Side-chain replacements in a nanobody against hydroxyisourate hydrolase

The chemical problem at this site on hydroxyisourate hydrolase from Hyphomicrobiales was one of mixed character. Arginines lay among acidic and hydrophobic side chains on a surface made largely of strands, so a group that suited one target residue could easily sit badly with its neighbor.

Target sequence: MPGISIHAVDIGRGAAAKGLRVRVDRIGDETSTFVADGLVGANGLVNAAALGGVMPSGVYEATFYIGEYLAAGGTTPTFLDIVPFRFAINDPESHCHLPFKFTPYGFSCFRGAE

Starting nanobody (VHH) sequence: QVQLQESGGGLVQAGGSLRLSCAASGTISSINIMGWYRQAPGKEREFVATISEGGIASYADSVKGRFTISRDNAKNTVYLQMNSLKPEDTAVYYCAVYVQDRVLQRYWGQGTQVTVSS

In silico complex, binder last:
């Protein structure tokens, strides 16, 4: 199935990062174009219907708003604020799954197997 | 490149309401996120609320149910309706916007004072 899925886990709390804002843009030579935004749901997936569509080949960037997530949940952010993750889509017919795992002090994001 | 002008602050009695607004101008194609932060004397600037271009809002726990953020994309303006104000809400409120072109940039307003008397 085409599209992008993003699954976010707050490792520091051992739970899905419900309420984490994620925005996806397509990056062009001179400008970027909005693709989608949404909040992570209780199942850990970003709720954004536009991510389910076919994504043209190109460069994309997911932006994770960790600082506001921590602050909204009552934790004062002292290190991570905003994390951009730039990646390529070269096969629009394939699905692009991005696991995102973080603590207030570090993260991982990679092309998942799904 | 982006100028932010806040308005709507002032002095209000506890339990009262205020509406803040912030208009963005300058050379921008679109604004990703607009929002509000606040800073009380001697404290760090803290998150209050943000809203995306698509209207998806996020709030600090301390203001949920009392504050409502909205935006008018045609005017590049964000609003914060503050109800049931408490003395603890006293702070300078700063407008913030995020613009992504090829690099994410955050811009701050000059701030507007909100004072809630008991």
């Amino acid at each position: 199935m085409p599209g992008i899925s993003i699954h976010a886990v707050d490792i520091g709390r051992g739970a899905a990062a419900k309420g984490l804002r994620v925005r996806v843009d397509r990056i062009g030579d001179e400008t970027s174009t909005f693709v989608a935004d949404g909040l992570v749901g209780a199942n850990g997936l970003v709720n954004a219907a536009a991510l389910g569509g076919v994504m043209p080949s190109g460069v994309y960037e997911a932006t994770f708003y960790i600082g506001e997530y921590l602050a909204a949940g009552g934790t004062t952010p002292t290190f991570l604020d905003i994390v951009p993750f730039r990646f390529a889509i070269n096969d629009p017919e394939s699905h692009c799954h991005l696991p995102f795992k973080f603590t207030p002090y570090g993260f991982s994001c990679f092309r998942g197997a799904e | 490149q982006v100028q932010l002008q806040e308005s709507g602050g002032g002095l209000v009695q506890a339990g009262g309401s205020l509406r803040l607004s912030c208009a963005a101008s300058g050379t921008i194609s679109s604004i990703n996120i607009m929002g509000w932060y606040r800073q009380a004397p001697g404290k760090e600037r803290e998150f209050v609320a943000t809203i995306s271009e698509g209207g998806i809002a996020s709030y600090a726990d301390s203001v949920k149910g009392r504050f409502t953020i909205s935006r008018d994309n045609a005017k590049n303006t964000v609003y914060l309706q503050m109800n049931s104000l408490k003395p603890e809400d006293t702070a300078v409120y700063y407008c913030a916007v995020y613009v992504q072109d090829r690099v994410l940039q955050r811009y701050w307003g000059q701030g507007t004072q909100v004072t809630v008397s008991s």

All structures and binding outcomes here came from computation, and none was measured. Residues are numbered sequentially along each chain, without an antibody numbering scheme. Each step was made on the running best and compared with it, beginning with the starting design.

Step 1. The replacement Thr50Ala in the binder's CDR2 underperformed in silico by a wide margin. Thr50 had hydrogen-bonded to the target's Arg21 and Glu68, and the variant could not be placed reliably on the target. Alanine has no hydroxyl, so the likely cost was a polar link between those oppositely charged residues.

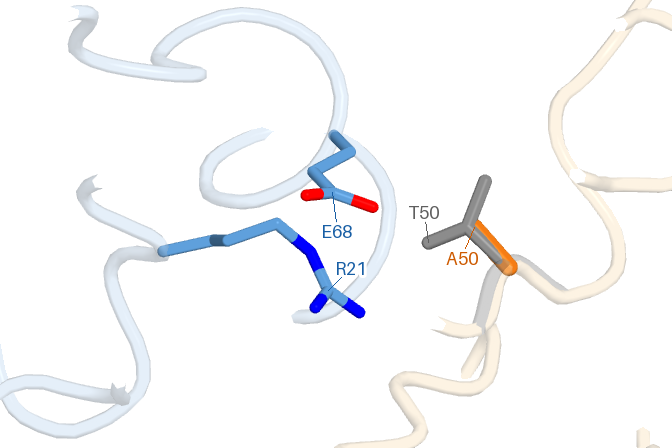
Thr50Ala overlaid on the earlier pose near target Arg21 and Glu68, with the old side chain gray, the new one orange and target residues blue. The close-ups each come from a single predicted structure, whose polar contacts are dashed; some don't hold up in repeat predictions, and the text doesn't count them.

Step 2. Ser52Tyr, also in CDR2, fell far below the running best in silico. The small serine had made a hydrogen bond to target Asp37, whereas the tyrosine variant had no dependable binding geometry. Tyrosine retains a hydroxyl but carries it beyond a bulky ring, probably too far out for the same bond.

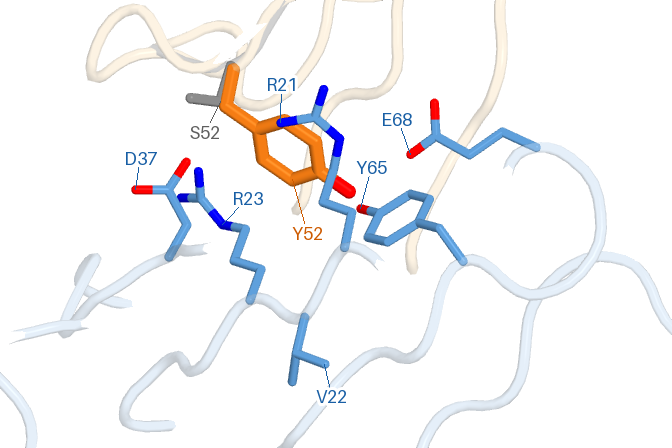
Ser52Tyr overlaid on the earlier pose, with target Arg21, Arg23 and Asp37.

Step 3. Ser52Asn together with Asp101Asn in CDR3 underperformed heavily in silico. Ser52 had bonded to target Asp37, and Asp101 to target Ser32 through backbone hydrogen bonds. The new complex was too uncertain to read. Backbone bonds can often survive a side-chain swap, which made position 52 the likelier suspect, although neither replacement was tested alone.

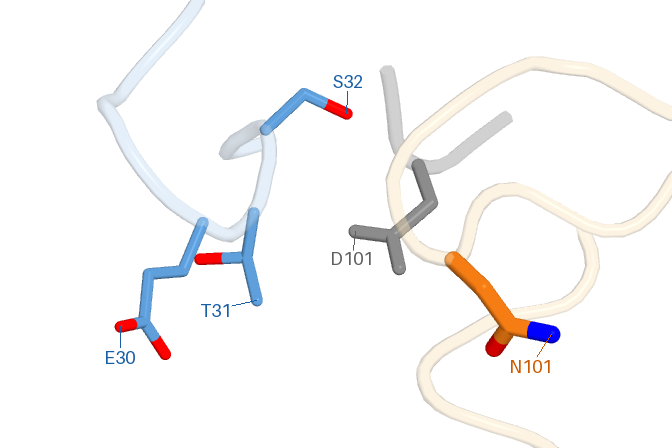
Asp101Asn overlaid on the earlier pose, beside target Glu30, Thr31 and Ser32.

Step 4. With Asn32Arg in CDR1 and Ser58Asp in CDR2, the design again underperformed greatly in silico. Asn32 had hydrogen-bonded to target Arg23, while Ser58 only grazed target Arg21, Glu68 and Ala72. No trustworthy pose emerged. Either replacement could have introduced repulsion, the arginine near Arg23 or the aspartate near Glu68.

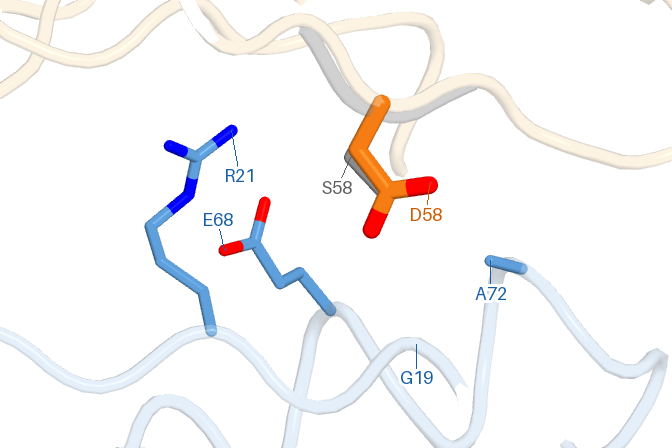
Ser58Asp overlaid on the earlier pose, with target Arg21, Glu68 and Ala72.

Step 5. Ile56Trp in CDR2 underperformed in silico. Ile56 had rested against target Asp37 and Leu39, with a backbone hydrogen bond to Arg21. The variant's placement was uncertain, but a plausible reading was that the broad indole ring did not fit where a branched aliphatic group had.

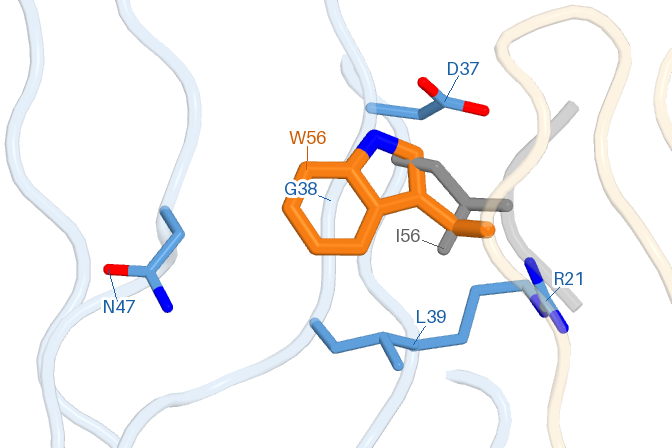
Ile56Trp with target Arg21, Asp37 and Leu39.

Step 6. Ser30Arg in CDR1 plus Arg106Lys in CDR3 outperformed the starting design by a wide margin in silico and became the running best. The local contacts did not explain this. Ser30 had lacked a stable partner, Arg30 sat near the like charge of target Arg23, and Lys106 gave up the salt bridge from Arg106 to target Asp81.

Elsewhere, binder Tyr98 gained a hydrogen bond to Asp81, Glu44 gained one to target Thr76, and Leu104 reached target Tyr65, while binder Asp61, Gln100 and Arg102 lost hydrogen bonds. The benefit may have come from this wider resettling.

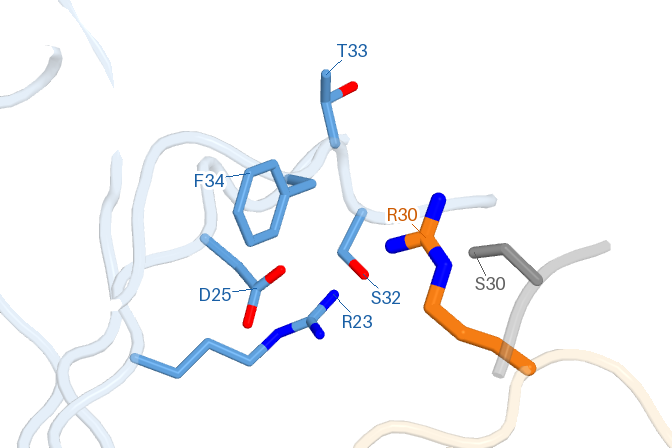
Ser30Arg with target Arg23, Asp25, Ser32 and Phe34.

Step 7. The CDR3 pair Leu104Ile and Gln105Arg outperformed in silico, and both were carried forward. Leu104 had lain against target Tyr65 and Ile82, whereas Ile104 met Thr63 and Ile82. Position 105 had no lasting target contact before or after. A better fit of the beta-branched isoleucine was plausible, though the pair was never separated.

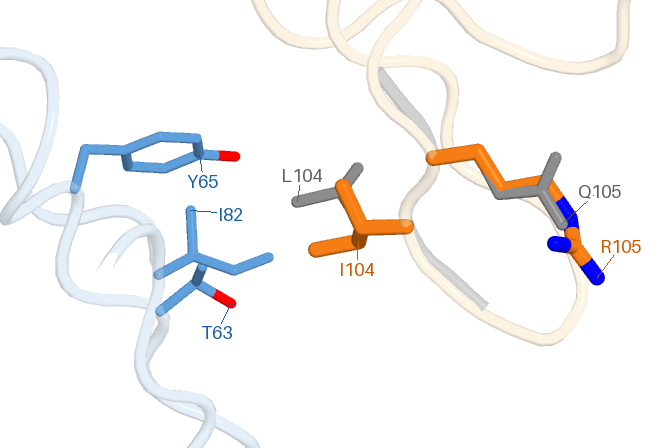
Leu104Ile and Gln105Arg, with target Thr63, Tyr65 and Ile82.

Step 8. Combining Thr50Gln with Ser52Tyr produced a design that badly underperformed in silico. The original hydroxyl residues had bonded to target Arg21, Glu68 and Asp37, and the variant yielded no credible complex. Tyr52 had already fared poorly by itself, so this step said little about glutamine at position 50.

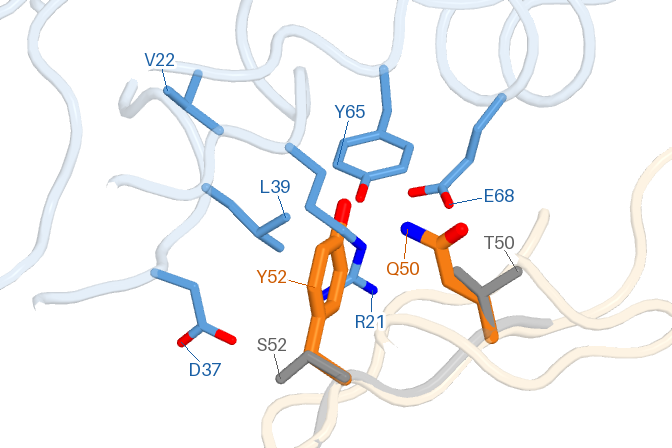
Thr50Gln and Ser52Tyr overlaid on the earlier pose, with target Arg21, Asp37 and Glu68.

Step 9. Asn32Asp with Tyr98Phe in CDR3 underperformed sharply in silico. Asp32 kept the hydrogen bond to target Tyr65 and formed a salt bridge with Arg23, but it lay near the acidic Asp37, and binder Glu53 lost its own bridge to Arg23. Phe98, lacking the hydroxyl, lost the bond to target Asp81 and contact with Tyr65, retaining only Ile82. Lys106 picked up a bridge to Asp81, yet the new ion pairs apparently did not cover the losses.

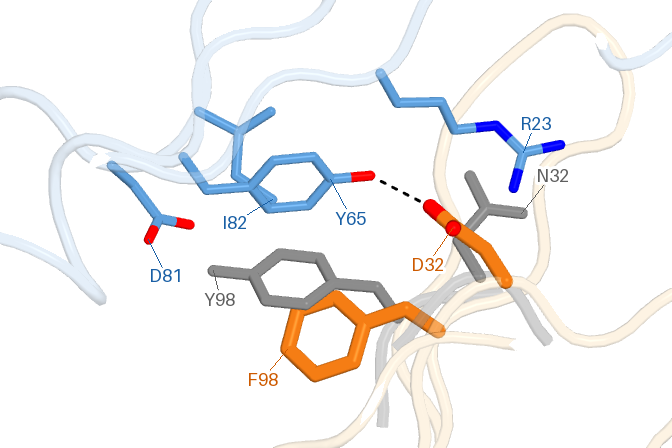
Asn32Asp and Tyr98Phe, with target Arg23, Tyr65, Asp81 and Ile82.

Step 10. A large drop in silico followed Ser52Asp and Ile56Ala. Asp52 formed a salt bridge with target Arg21, but it put a carboxylate against Asp37, which serine had hydrogen-bonded. Ala56 kept the backbone bond to Arg21 and contact with target Leu39, and binder Glu53 and Gly54 gained backbone bonds to Asp37. Repulsion between the acids was a likely cause, though the smaller side chain at 56 may have contributed.

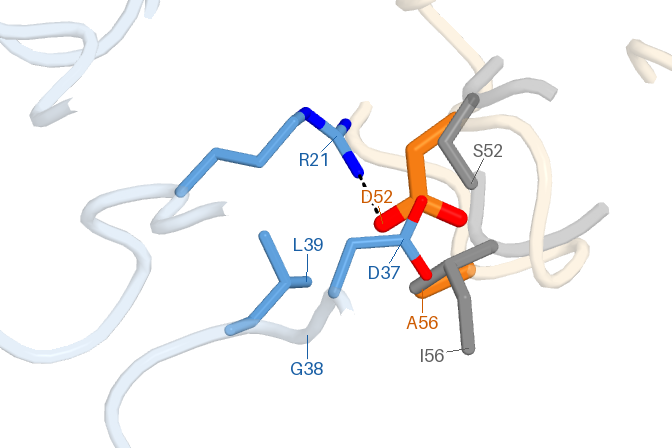
Ser52Asp and Ile56Ala, with target Arg21, Asp37 and Leu39.

Step 11. Arg30Ser and Ser58Met together roughly matched the running best in silico and were not kept. Returning to serine removed both a hydrogen bond to the backbone of target Ser32 and the like-charge approach to Arg23. Met58 leaned on target Glu68, which binder Phe47 ceased to contact. Either both replacements mattered little or their effects cancelled.

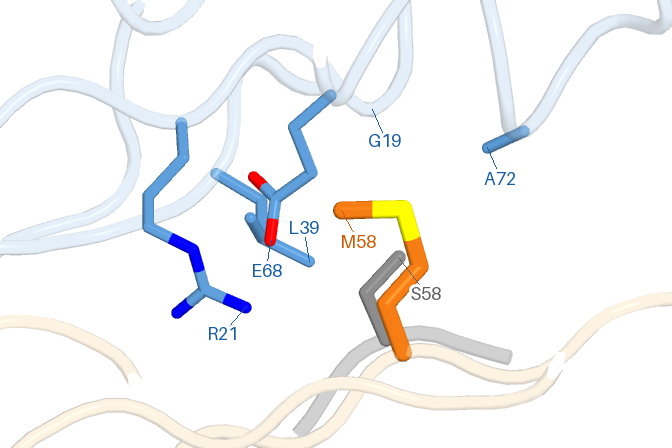
Ser58Met with target Arg21, Leu39 and Glu68.

Step 12. Ser58Ile alone outperformed in silico and joined the running best. Where serine had only brushed the surface, isoleucine settled against target Arg21 and Leu39. Binder Ser52 gained a hydrogen bond to Arg21 and Ile56 regained contact with target Asp37, although Phe47 lost Glu68. The branched hydrocarbon probably filled space beside the leucine and helped hold the arginine in place.

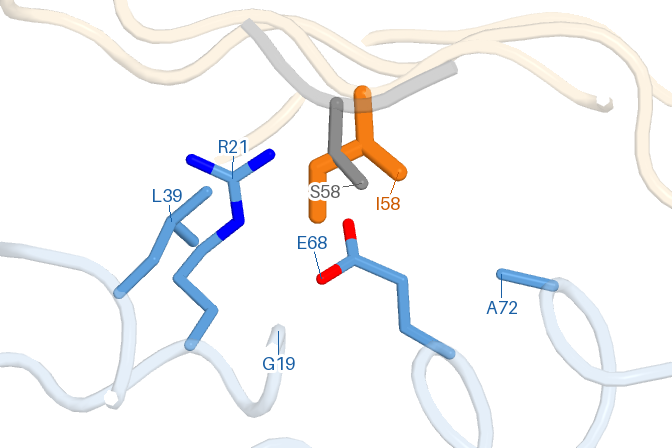
Ser58Ile with target Arg21, Leu39 and Glu68.

Step 13. Ile58Glu paired with Gln100His in CDR3 strongly underperformed in silico. Glu58 left target Arg21 and Leu39 for Gly19, close to the like charge of Glu68, and binder Ser52 lost its bond to Arg21. His100 hydrogen-bonded to target Arg23 and Asp25, where glutamine had made only glancing contact with Asp25 and Ser32. The acid at 58 therefore looked the more likely liability.

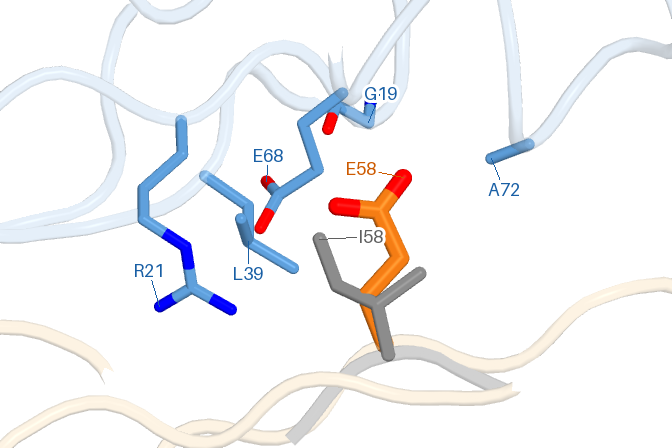
Ile58Glu with target Gly19, Arg21, Leu39 and Glu68.

Step 14. Ile51Val in CDR2 performed about level with the running best in silico and was not adopted. Both side chains made only marginal contact with target Arg21, so trimming one carbon presumably changed little at the interface.

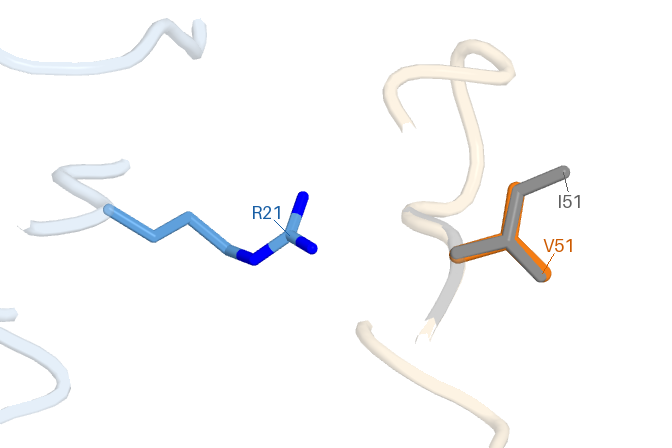
Ile51Val beside target Arg21.

Step 15. The design carrying Ile33Tyr in CDR1 and Glu53Asp in CDR2 underperformed severely in silico. Tyr33 kept isoleucine's contacts with target Arg21 and Tyr65, added Arg23 and hydrogen-bonded to Asp37. Asp53 preserved the salt bridge to Arg23, and binder Arg30 gained one to target Asp25. However, binder Asn32 lost its bond to Tyr65, Ser52 its bond to Arg21, and Ile56 its contact with Asp37. The larger ring may have gained contacts by displacing well-placed neighbors.

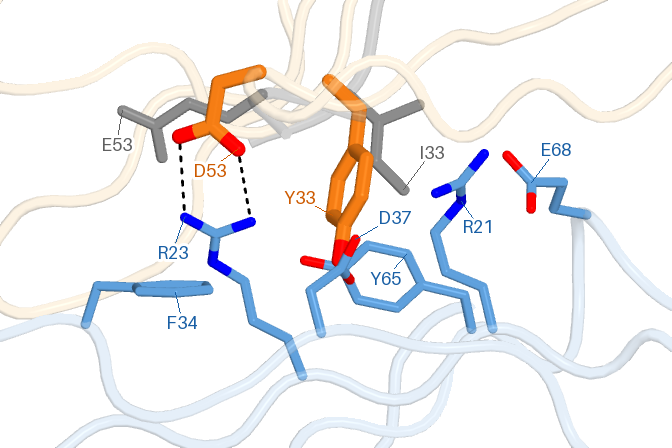
Ile33Tyr and Glu53Asp, with target Arg21, Arg23, Asp37 and Tyr65.

Step 16. Glu53Asp, this time with Tyr98Leu, underperformed in silico. Here the shorter acid missed target Arg23 and lay near Asp37. Leu98 touched Tyr65 but gave up tyrosine's contacts with target Asp81 and Ile82, including the hydrogen bond. Binder Glu44 and Ile104 also lost contacts, while Gln100 gained bonds to target Thr63 and Tyr65. Either replacement could have accounted for the decline.

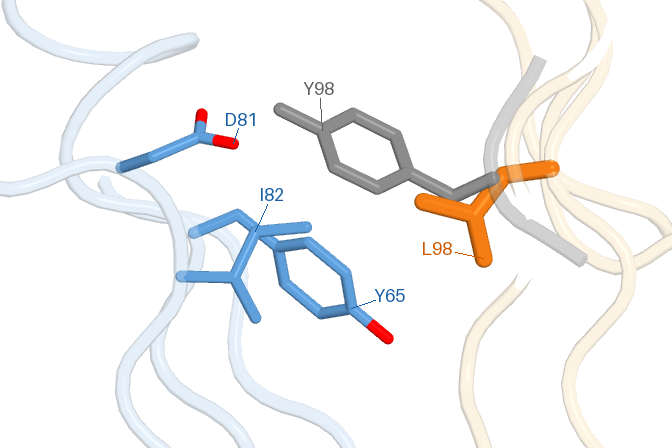
Tyr98Leu with target Tyr65, Asp81 and Ile82.

Step 17. Arg30Lys with Ile104Ala also underperformed in silico. Arg30 had lain against target Phe34, close to Arg23, whereas lysine found no consistent partner. Ala104 retained target Ile82 but could not reach Thr63. Binder Asn32 lost its bond to Arg23 and Tyr98 its packing against Asp81, consistent with a general loosening of the interface.

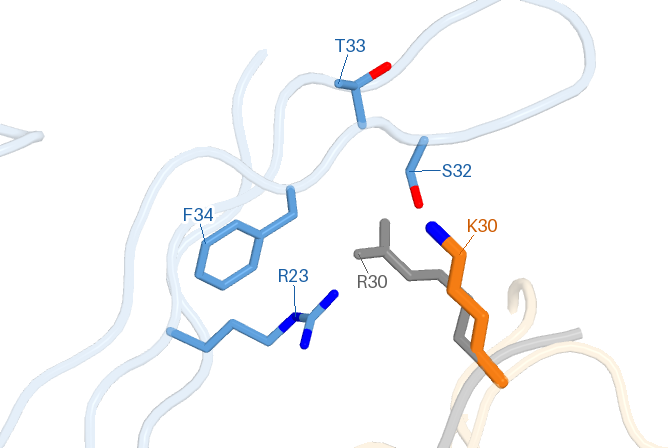
Arg30Lys with target Arg23, Ser32 and Phe34.

The best design overall was the one from step 12, carrying Ser30Arg, Ser58Ile, Leu104Ile, Gln105Arg and Arg106Lys. It far outperformed the starting design in silico, and its interface was predicted with confidence.

Final sequence: QVQLQESGGGLVQAGGSLRLSCAASGTISRINIMGWYRQAPGKEREFVATISEGGIAIYADSVKGRFTISRDNAKNTVYLQMNSLKPEDTAVYYCAVYVQDRVIRKYWGQGTQVTVSS

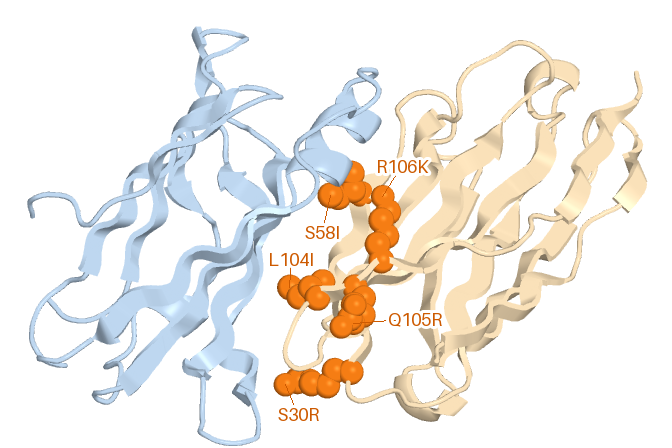
The whole final complex, with the target pale blue, the binder pale orange and side chains that differ from the start as orange spheres.

For this target, the predictions favored small hydroxyl side chains around Arg21. Binder Thr50 linked it to target Glu68, and Ser52 linked it to target Asp37. Beside them, branched hydrophobic groups suited binder positions 56 and 58, covering target Leu39. Target Arg23 was met by a neutral amide at binder position 32 and a glutamate at 53, with Ile33 against target Arg21 and Tyr65.

At the patch formed by target Thr63, Tyr65, Asp81 and Ile82, the favored designs had Tyr98, offering both a ring and a hydroxyl, and isoleucine at 104. Framework Phe47 covered target Ala71 and Ala72, and Glu44 bonded to target Thr76. Arg30, Arg105 and Lys106 came in through paired replacements, so their individual value remained uncertain.

The predictions argued most directly against removing the hydroxyl at 50 or placing large aromatics at 52 or 56. Paired replacements also warned against a tyrosine at 33 and against acids at 32, 52 or 58, near the target's own carboxylates. A new salt bridge or hydrogen bond was a poor guide to predicted binding when it came with a nearby like charge or cost neighboring residues their contacts.